Designing a nanobody against GTP cyclohydrolase I

The target is a GTP cyclohydrolase I from a marine metagenome, and the sequence used here may be a single domain of it.

Target sequence: MIIEKNISIRSHCEHHMAPIIGFAHVAYIPSKKVVGLSKLARVVEAFSKRLQTQERLTMQIAKTIMDVLQPRGVAVTIDAIHHCMTNRGIKKERATTITNYFLGAFKEDLSFQNRYLRYINKD

Starting nanobody (VHH) sequence: EVQLVESGGGLVQAGGSLRLSCVASGINANVDYMAWYRQPPGNERDWVATILPDLILYADSVKGRFTVSRDNAKNTLYLQMNSLEPEDTATYYCWDILEDIWGQGTLVTVSS

A model of the two together, with the target as the first chain:
Amino acid sequence: MIIEKNISIRSHCEHHMAPIIGFAHVAYIPSKKVVGLSKLARVVEAFSKRLQTQERLTMQIAKTIMDVLQPRGVAVTIDAIHHCMTNRGIKKERATTITNYFLGAFKEDLSFQNRYLRYINKD
Amino acid sequence: EVQLVESGGGLVQAGGSLRLSCVASGINANVDYMAWYRQPPGNERDWVATILPDLILYADSVKGRFTVSRDNAKNTLYLQMNSLEPEDTATYYCWDILEDIWGQGTLVTVSS
């Protein structure tokens, strides 16, 4: 599997228009096609440029990568801080929201998911 | 609530050209995050192209022959198909990535 880790995300919550800031991790299992890593980052950036939910952002990136690369599987994780949550008047740790979306081999075979999750959580 | 209507399909001879249109309508309809698919007779849908605000991506089978464009003022997505071959025969669909909405399709038949 090929993994691009720590793609920077700056987006905005559609409910409060407050920043959503964090990282995306993108993986695919190649079939015939291997693409330059900048293309994966460009797809992530293109979907981040609008108001949205983190759940939809994660899903839309994954579906687009599945189309573009025709891989055996895709995994996308977003780990981000929602600044609208910090407006509650509670001093809190920098809590993050994690969303995952899995397609193909990652959806159907937990061994691919577990290997991916180990890689993105390393260090 | 978003609706997509494709048009421009028809019969064309090998080597010919067609231009397909996909008109988006409804509240907040736009054509910023769109894709073209095709379904050959008796086969599954195949991805053709994706157009994002700053990025256009093509399937290898159509690269150099097909061009995606948009007219934001008309909420219309276009697929210009050149150098058509019989294997391009399919029903062509547009897909709104953000709304997860498909059009009804337009049939393209390429004869030898």
């Amino acid at each position: 599997m090929i993994i691009e880790k720590n793609i920077s995300i700056r987006s905005h919550c559609e409910h409060h228009m407050a920043p959503i800031i964090g990282f995306a991790h993108v993986a695919y299992i190649p079939s015939k096609k291997v693409v330059g890593l900048s293309k994966l980052a460009r797809v992530v950036e293109a979907f981040s440029k609008r108001l949205q939910t983190q759940e939809r952002l994660t899903m839309q990136i994954a579906k687009t990568i599945m189309d573009v690369l025709q891989p055996r599987g895709v995994a996308v994780t977003i780990d981000a801080i929602h600044h609208c949550m910090t407006n509650r008047g509670i001093k809190k740790e920098r809590a993050t929201t994690i969303t995952n979306y899995f397609l193909g081999a990652f959806k159907e075979d937990l061994s691919f998911q577990n290997r991916y999750l180990r890689y993105i959580n390393k260090d | 609530e978003v609706q997509l209507v494709e048009s421009g399909g028809g019969l064309v001879q090998a080597g010919g050209s067609l231009r397909l249109s996909c008109v988006a309508s409804g509240i907040n309809a736009n054509v910023d995050y769109m894709a073209w698919y095709r379904q050959p007779p008796g086969n599954e849908r195949d991805w053709v192209a994706t157009i994002l605000p700053d990025l256009i991506l093509y399937a290898d089978s159509v690269k150099g022959r097909f061009t995606v464009s948009r007219d934001n003022a008309k909420n219309t997505l276009y697929l210009q198909m050149n150098s058509l071959e019989p294997e391009d025969t399919a029903t062509y669909y547009c897909w709104d990535i953000l709304e997860d909405i498909w059009g009804q399709g337009t049939l393209v038949t390429v004869s030898s």

The site is mostly helical. The target's Val43, Ala46, Phe47 and Val68 offer a nonpolar surface, accompanied by charged residues that include Lys33, Arg42, Lys49, Arg50 and Asp67. The starting nanobody meets it with all three binding loops, CDR1 to CDR3, and with framework residues Tyr37, Trp47 and Asp60. Numbering runs sequentially along each chain and follows no antibody scheme.

All structures and binding effects described here are computed predictions, and none has been measured. Each mutant is made by editing the nanobody in the best design so far and is compared with that design.

1. What happens with leucine in place of Tyr33 in CDR1 and alanine in place of Leu55 in CDR2? Result: a large predicted loss. Tyr33 hydrogen-bonds to the backbone of the target's Ala46 and rests against Ala46, Phe47 and Arg50, while Leu55 lies against the target's Arg42 and Val43. Leucine has no hydroxyl and alanine covers little surface, so either edit could be costly. The mutant cannot be placed reliably on the target.

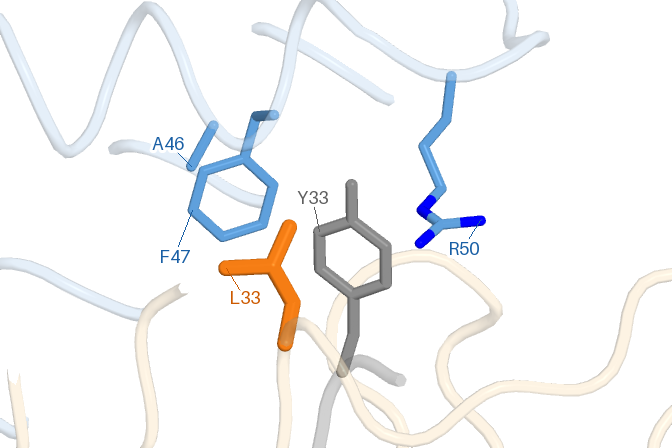
Leucine in place of Tyr33, with the old side chain gray, the new one orange and the target's Ala46, Phe47 and Arg50 blue. In every panel, a dashed line is a polar contact in that particular model; the text follows the consensus of the predictions, so the two can differ.

2. How does CDR2 fare with arginine in place of Asp54 and phenylalanine in place of Leu55? Result: the predicted loss is large. Asp54 forms a salt bridge with the target's Lys49, and its backbone hydrogen-bonds to the target's Arg42. Arginine would bring positive charge near both, and phenylalanine may crowd the space beside the target's Val43. No dependable complex emerges, and the two effects cannot be separated.

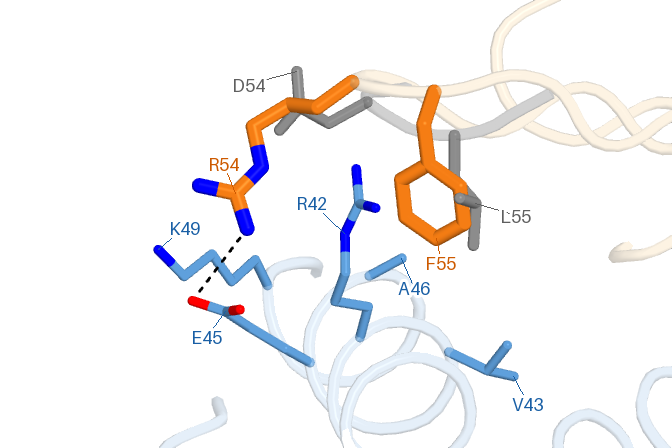
Arginine in place of Asp54 and phenylalanine in place of Leu55, with the target's Arg42, Val43 and Lys49.

3. What does lysine in place of Leu98 do in CDR3? Result: it brings a large predicted loss. The leucine sits against the target's Phe47 and Arg50. The lysine's contacts are uncertain, but repulsion from that arginine is a plausible cause.

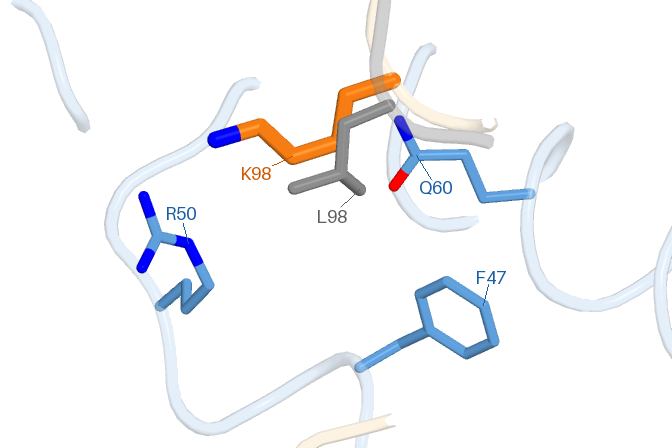
Lysine in place of Leu98, with the target's Phe47, Arg50 and Gln60.

4. What follows from histidine in place of Leu57 in CDR2? Result: a large loss is predicted. Leu57 touches the target's Lys39 and Val68, whereas the mutant has no convincing bound arrangement. Histidine's polar ring is probably a poor partner for the valine's hydrocarbon side chain.

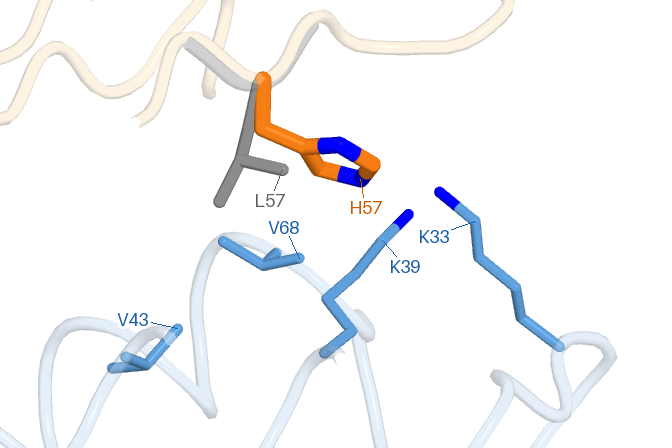
Histidine in place of Leu57, overlaid on the earlier design's pose, with the target's Lys39, Val43 and Val68.

5. What about tryptophan in place of both Leu52 and Leu57? Result: a large predicted loss. These CDR2 leucines cover the target's Ala46 and Phe47, and its Lys39 and Val68, respectively. Two bulky indole rings may not fit there, although without a trustworthy structure or separate edits neither can be singled out.

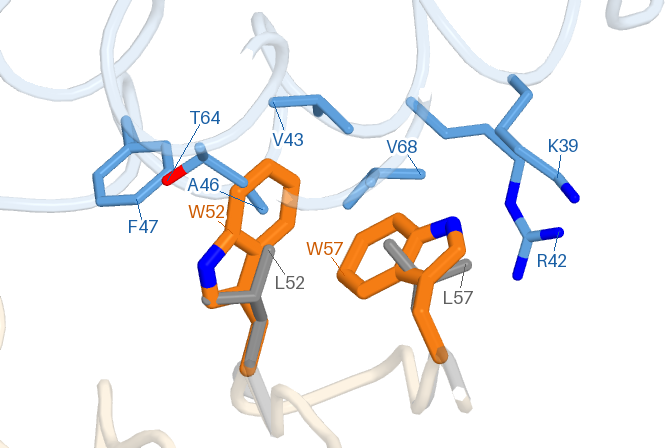
Tryptophan in place of Leu52 and Leu57, overlaid on the earlier design's pose, with the target's Val43, Ala46, Phe47 and Val68.

6. What is the effect of histidine in place of Tyr33 and isoleucine in place of Leu57? Result: a predicted loss. His33 keeps the hydrogen bond to the target's Ala46 backbone and the contact with Phe47, but no longer packs against Ala46 or Arg50. Ile57 retains the target's Val68 and drops Lys39. Elsewhere, the binder's Leu55 leaves the target's Val43, and the backbone of the binder's Leu98 gains a hydrogen bond to the target's Gln60. Thinner packing seems to outweigh that new bond.

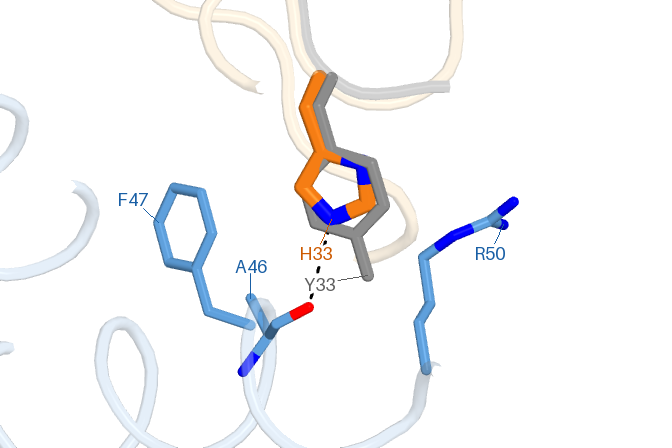
Histidine in place of Tyr33, with the target's Ala46, Phe47 and Arg50.

7. How does the design respond to glutamate in place of both Asp54 and Leu57? Result: the pair gives a large predicted loss. Glu54 preserves the charge that pairs with the target's Lys49, though on a longer side chain. Glu57 would put a charge against the target's Val68, where shedding water is likely to be costly. With the complex unresolved, either edit may contribute.

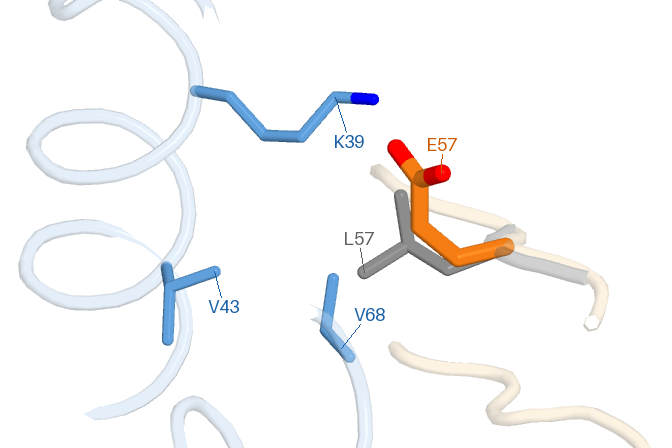
Glutamate in place of Leu57, overlaid on the earlier design's pose, with the target's Lys39, Val43 and Val68.

8. What comes of proline in place of Tyr33? Result: a large predicted loss. Proline can supply neither tyrosine's hydrogen bond to the target's Ala46 nor its broad ring against Phe47 and Arg50, and it may distort the CDR1 backbone. The mutant has no well-defined position on the target.

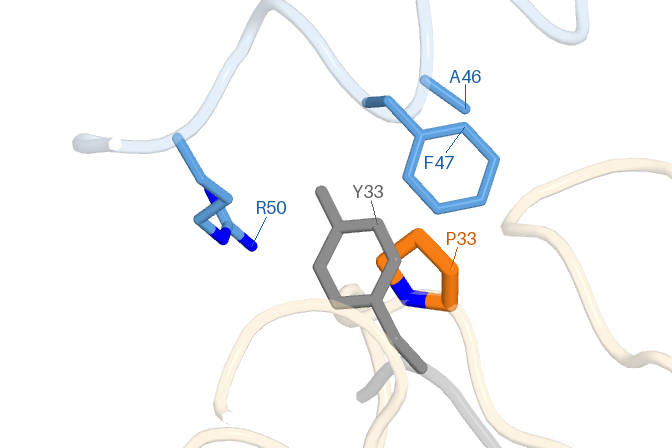
Proline in place of Tyr33, with the target's Ala46, Phe47 and Arg50.

9. How does glutamine in place of Leu55 compare? Result: this edit alone causes a large predicted loss. Leucine suits the target's Val43 and the hydrocarbon stretch of Arg42. A polar amide presumably suits them less, though no reliable structure shows where it goes.

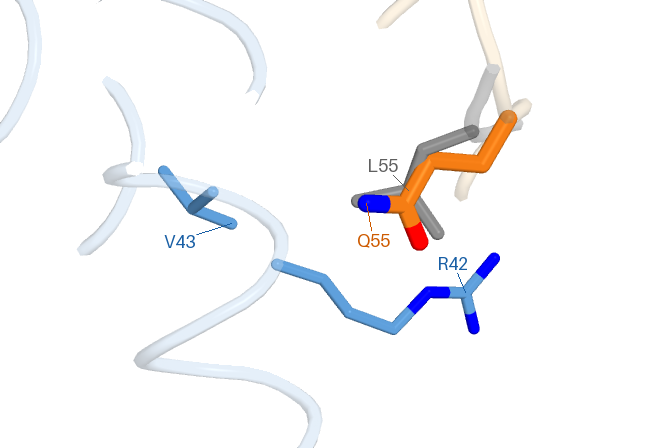
Glutamine in place of Leu55, overlaid on the earlier design's pose, with the target's Arg42 and Val43.

10. What happens with leucine in place of Ile56 in CDR2 and glutamate in place of Asp100 in CDR3? Result: a predicted gain, and both edits are carried forward. Position 56 makes no consistent contact before or after. Asp100 has none either, but Glu100 forms a salt bridge with the target's Lys63, probably because its extra methylene adds reach. Meanwhile, the binder's Leu98 loses contact with the target's Phe47. The bridge is an appealing explanation, but this mutant does not separate the edits.

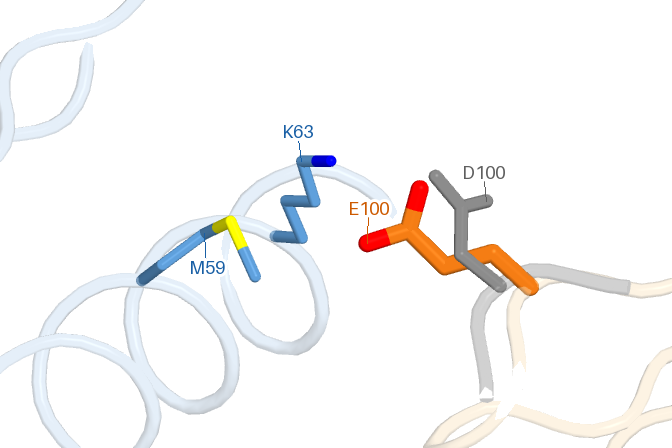
Glutamate in place of Asp100, with the target's Met59 and Lys63.

11. What do histidine in place of Asp54 and glutamine in place of Leu55 do together? Result: a large predicted loss. The edits remove the negative partner of the target's Lys49 and the leucine against its Arg42 and Val43, and no credible binding mode remains. Gln55 is damaging by itself in mutant 9, so it may suffice here.

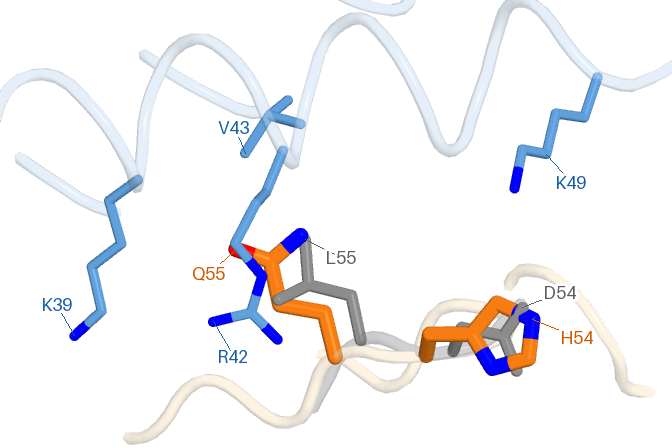
Histidine in place of Asp54 and glutamine in place of Leu55, with the target's Arg42, Val43 and Lys49.

12. What is the effect of glutamine in place of Glu100? Result: a loss is predicted. The salt bridge to the target's Lys63 gives way to glancing contact with Met59 and Lys63. Glutamine has similar length but no charge, which suggests that glutamate's charge contributes in this design.

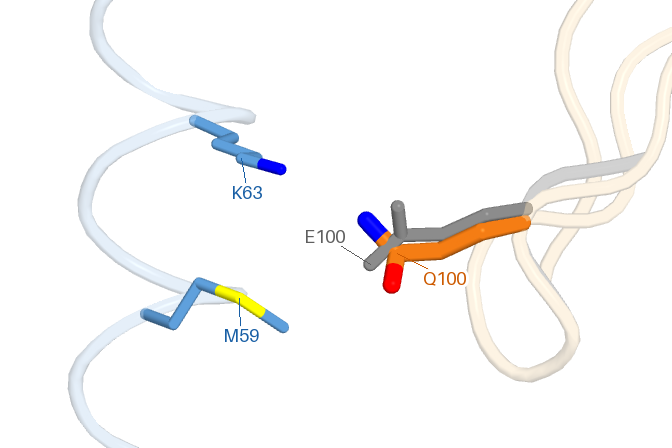
Glutamine in place of Glu100, with the target's Met59 and Lys63.

13. What about arginine in place of Pro53 in CDR2 and asparagine in place of Leu98? Result: essentially no predicted change, and neither edit is kept. Pro53 only grazes the target's Ala46 and Lys49, whereas Arg53 lies against Lys49. Asn98 hydrogen-bonds to the target's Arg50, which leucine simply rests against. The binder's Ile97 gains packing and a backbone hydrogen bond with the target's Gln60, but the binder's Asp54 and Glu100 lose their salt bridges. These changes may roughly cancel.

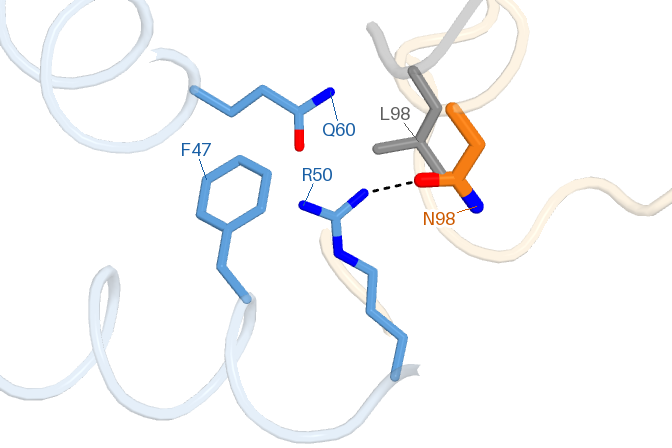
Asparagine in place of Leu98, with the target's Phe47, Arg50 and Gln60.

14. What follows from phenylalanine in place of Leu57? Result: the edit yields a predicted gain and joins the best design so far. The ring keeps contact with the target's Val68 and exchanges Lys39 for Val43, while the binder's Leu98 returns to the target's Phe47. A nonpolar ring plausibly suits the two valines better than leucine or polar histidine does. The gain comes even though the binder's Asp54 and Glu100 both lose their salt bridges.

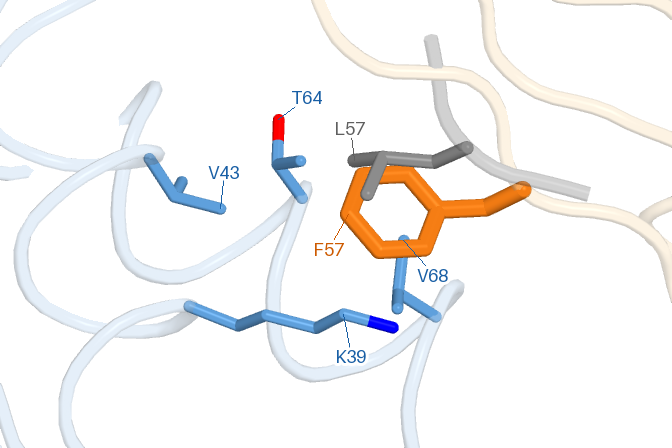
Phenylalanine in place of Leu57, with the target's Lys39, Val43 and Val68.

15. How does lysine in place of Leu52 fare? Result: a large predicted loss. In the best design so far, Leu52 presses against the target's Phe47. Burying a charge on that nonpolar surface is probably unfavorable, though the mutant's placement is too uncertain to show new contacts.

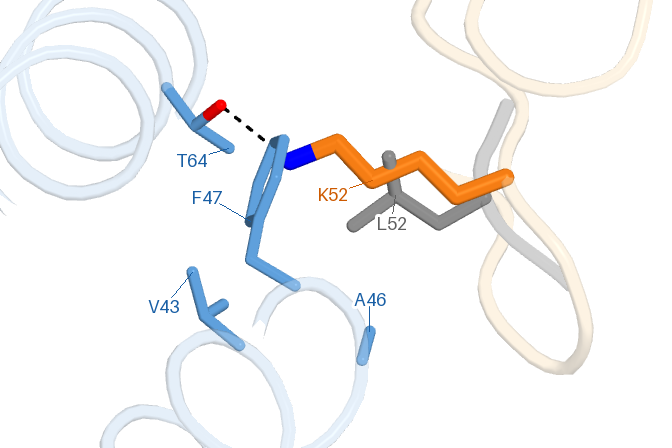
Lysine in place of Leu52, with the target's Val43, Ala46 and Phe47.

16. What does threonine in place of Tyr33 do? Result: the predicted loss is large. Of tyrosine's contacts, threonine keeps only the target's Phe47, and the nanobody shifts. Its Asp32 gains a salt bridge to the target's Arg50, and its Tyr37 and Thr50 gain hydrogen bonds to the target's Gln70 and Asp67. However, its Trp47, Asp54 and Leu55 lose their respective contacts with the target's Asp67, Arg42 and Val43. Tyrosine thus appears to help position the whole interface.

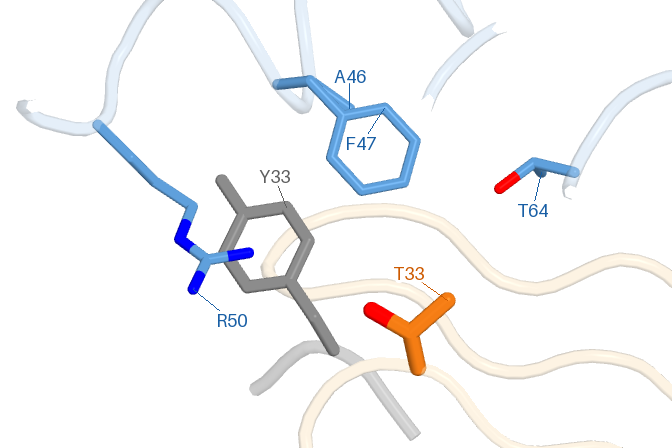
Threonine in place of Tyr33, with the target's Ala46, Phe47 and Arg50.

17. What comes of aspartate in place of Ile97 in CDR3? Result: a large predicted loss. Aspartate keeps isoleucine's contact with the target's Phe47 and adds a backbone hydrogen bond to the target's Gln60, so the contacts do not explain the outcome. One possibility is the cost of stripping water from a carboxylate beside an aromatic ring.

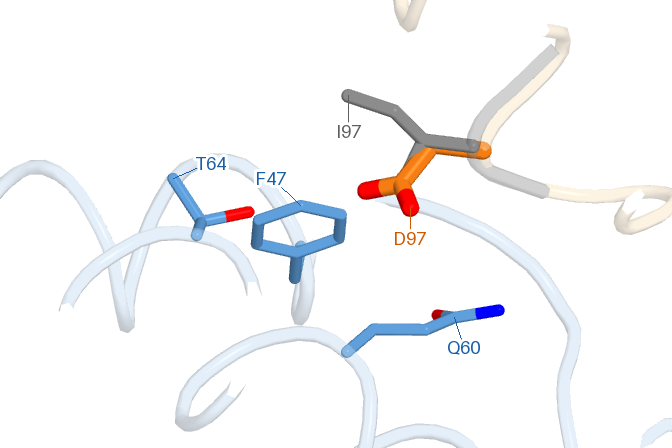
Aspartate in place of Ile97, with the target's Phe47, Gln60 and Thr64.

The best design overall is mutant 14, with leucine in place of Ile56, phenylalanine in place of Leu57 and glutamate in place of Asp100. It shows a large predicted gain over the start, and its interface is modelled with moderate confidence.

Final sequence: EVQLVESGGGLVQAGGSLRLSCVASGINANVDYMAWYRQPPGNERDWVATILPDLLFYADSVKGRFTVSRDNAKNTLYLQMNSLEPEDTATYYCWDILEEIWGQGTLVTVSS

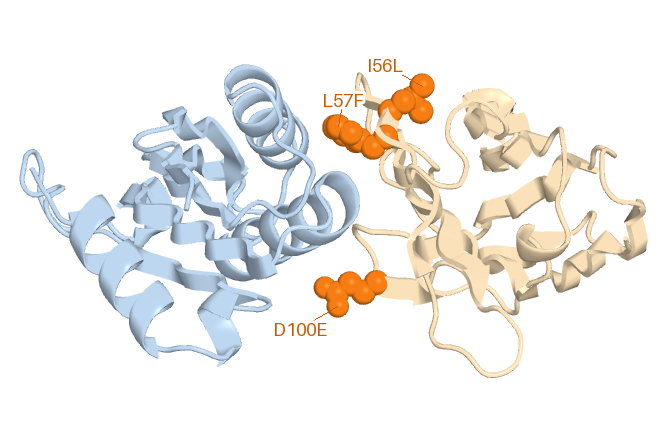
The whole final complex, with the target pale blue, the binder pale orange and the side chains that differ from the start as orange spheres.

For this target, the predictions favor nonpolar coverage of its Val43, Phe47 and Val68. The binder's Leu52, Ile97 and Leu98 gather around the phenylalanine, while its Leu55 and Phe57 cover the valines. At binder position 33, tyrosine is favored, combining broad packing with a hydrogen bond to the target's backbone.

Among polar contacts, the predictions favor glutamate over glutamine at binder position 100, although its salt bridge is absent from the final model. The binder's Asp54 is only edited in pairs, so its own importance is unsettled. The framework contacts are present but untested: Tyr37 with the target's Asp67, Trp47 with its Asp67 and Val68, and Asp60 with its Lys33.

The predictions argue against giving the binder a small residue at 33, lysine at 52 or 98, glutamine at 55, histidine at 57 or aspartate at 97. Overall, they favor preserving nonpolar packing over trading it for extra hydrogen bonds.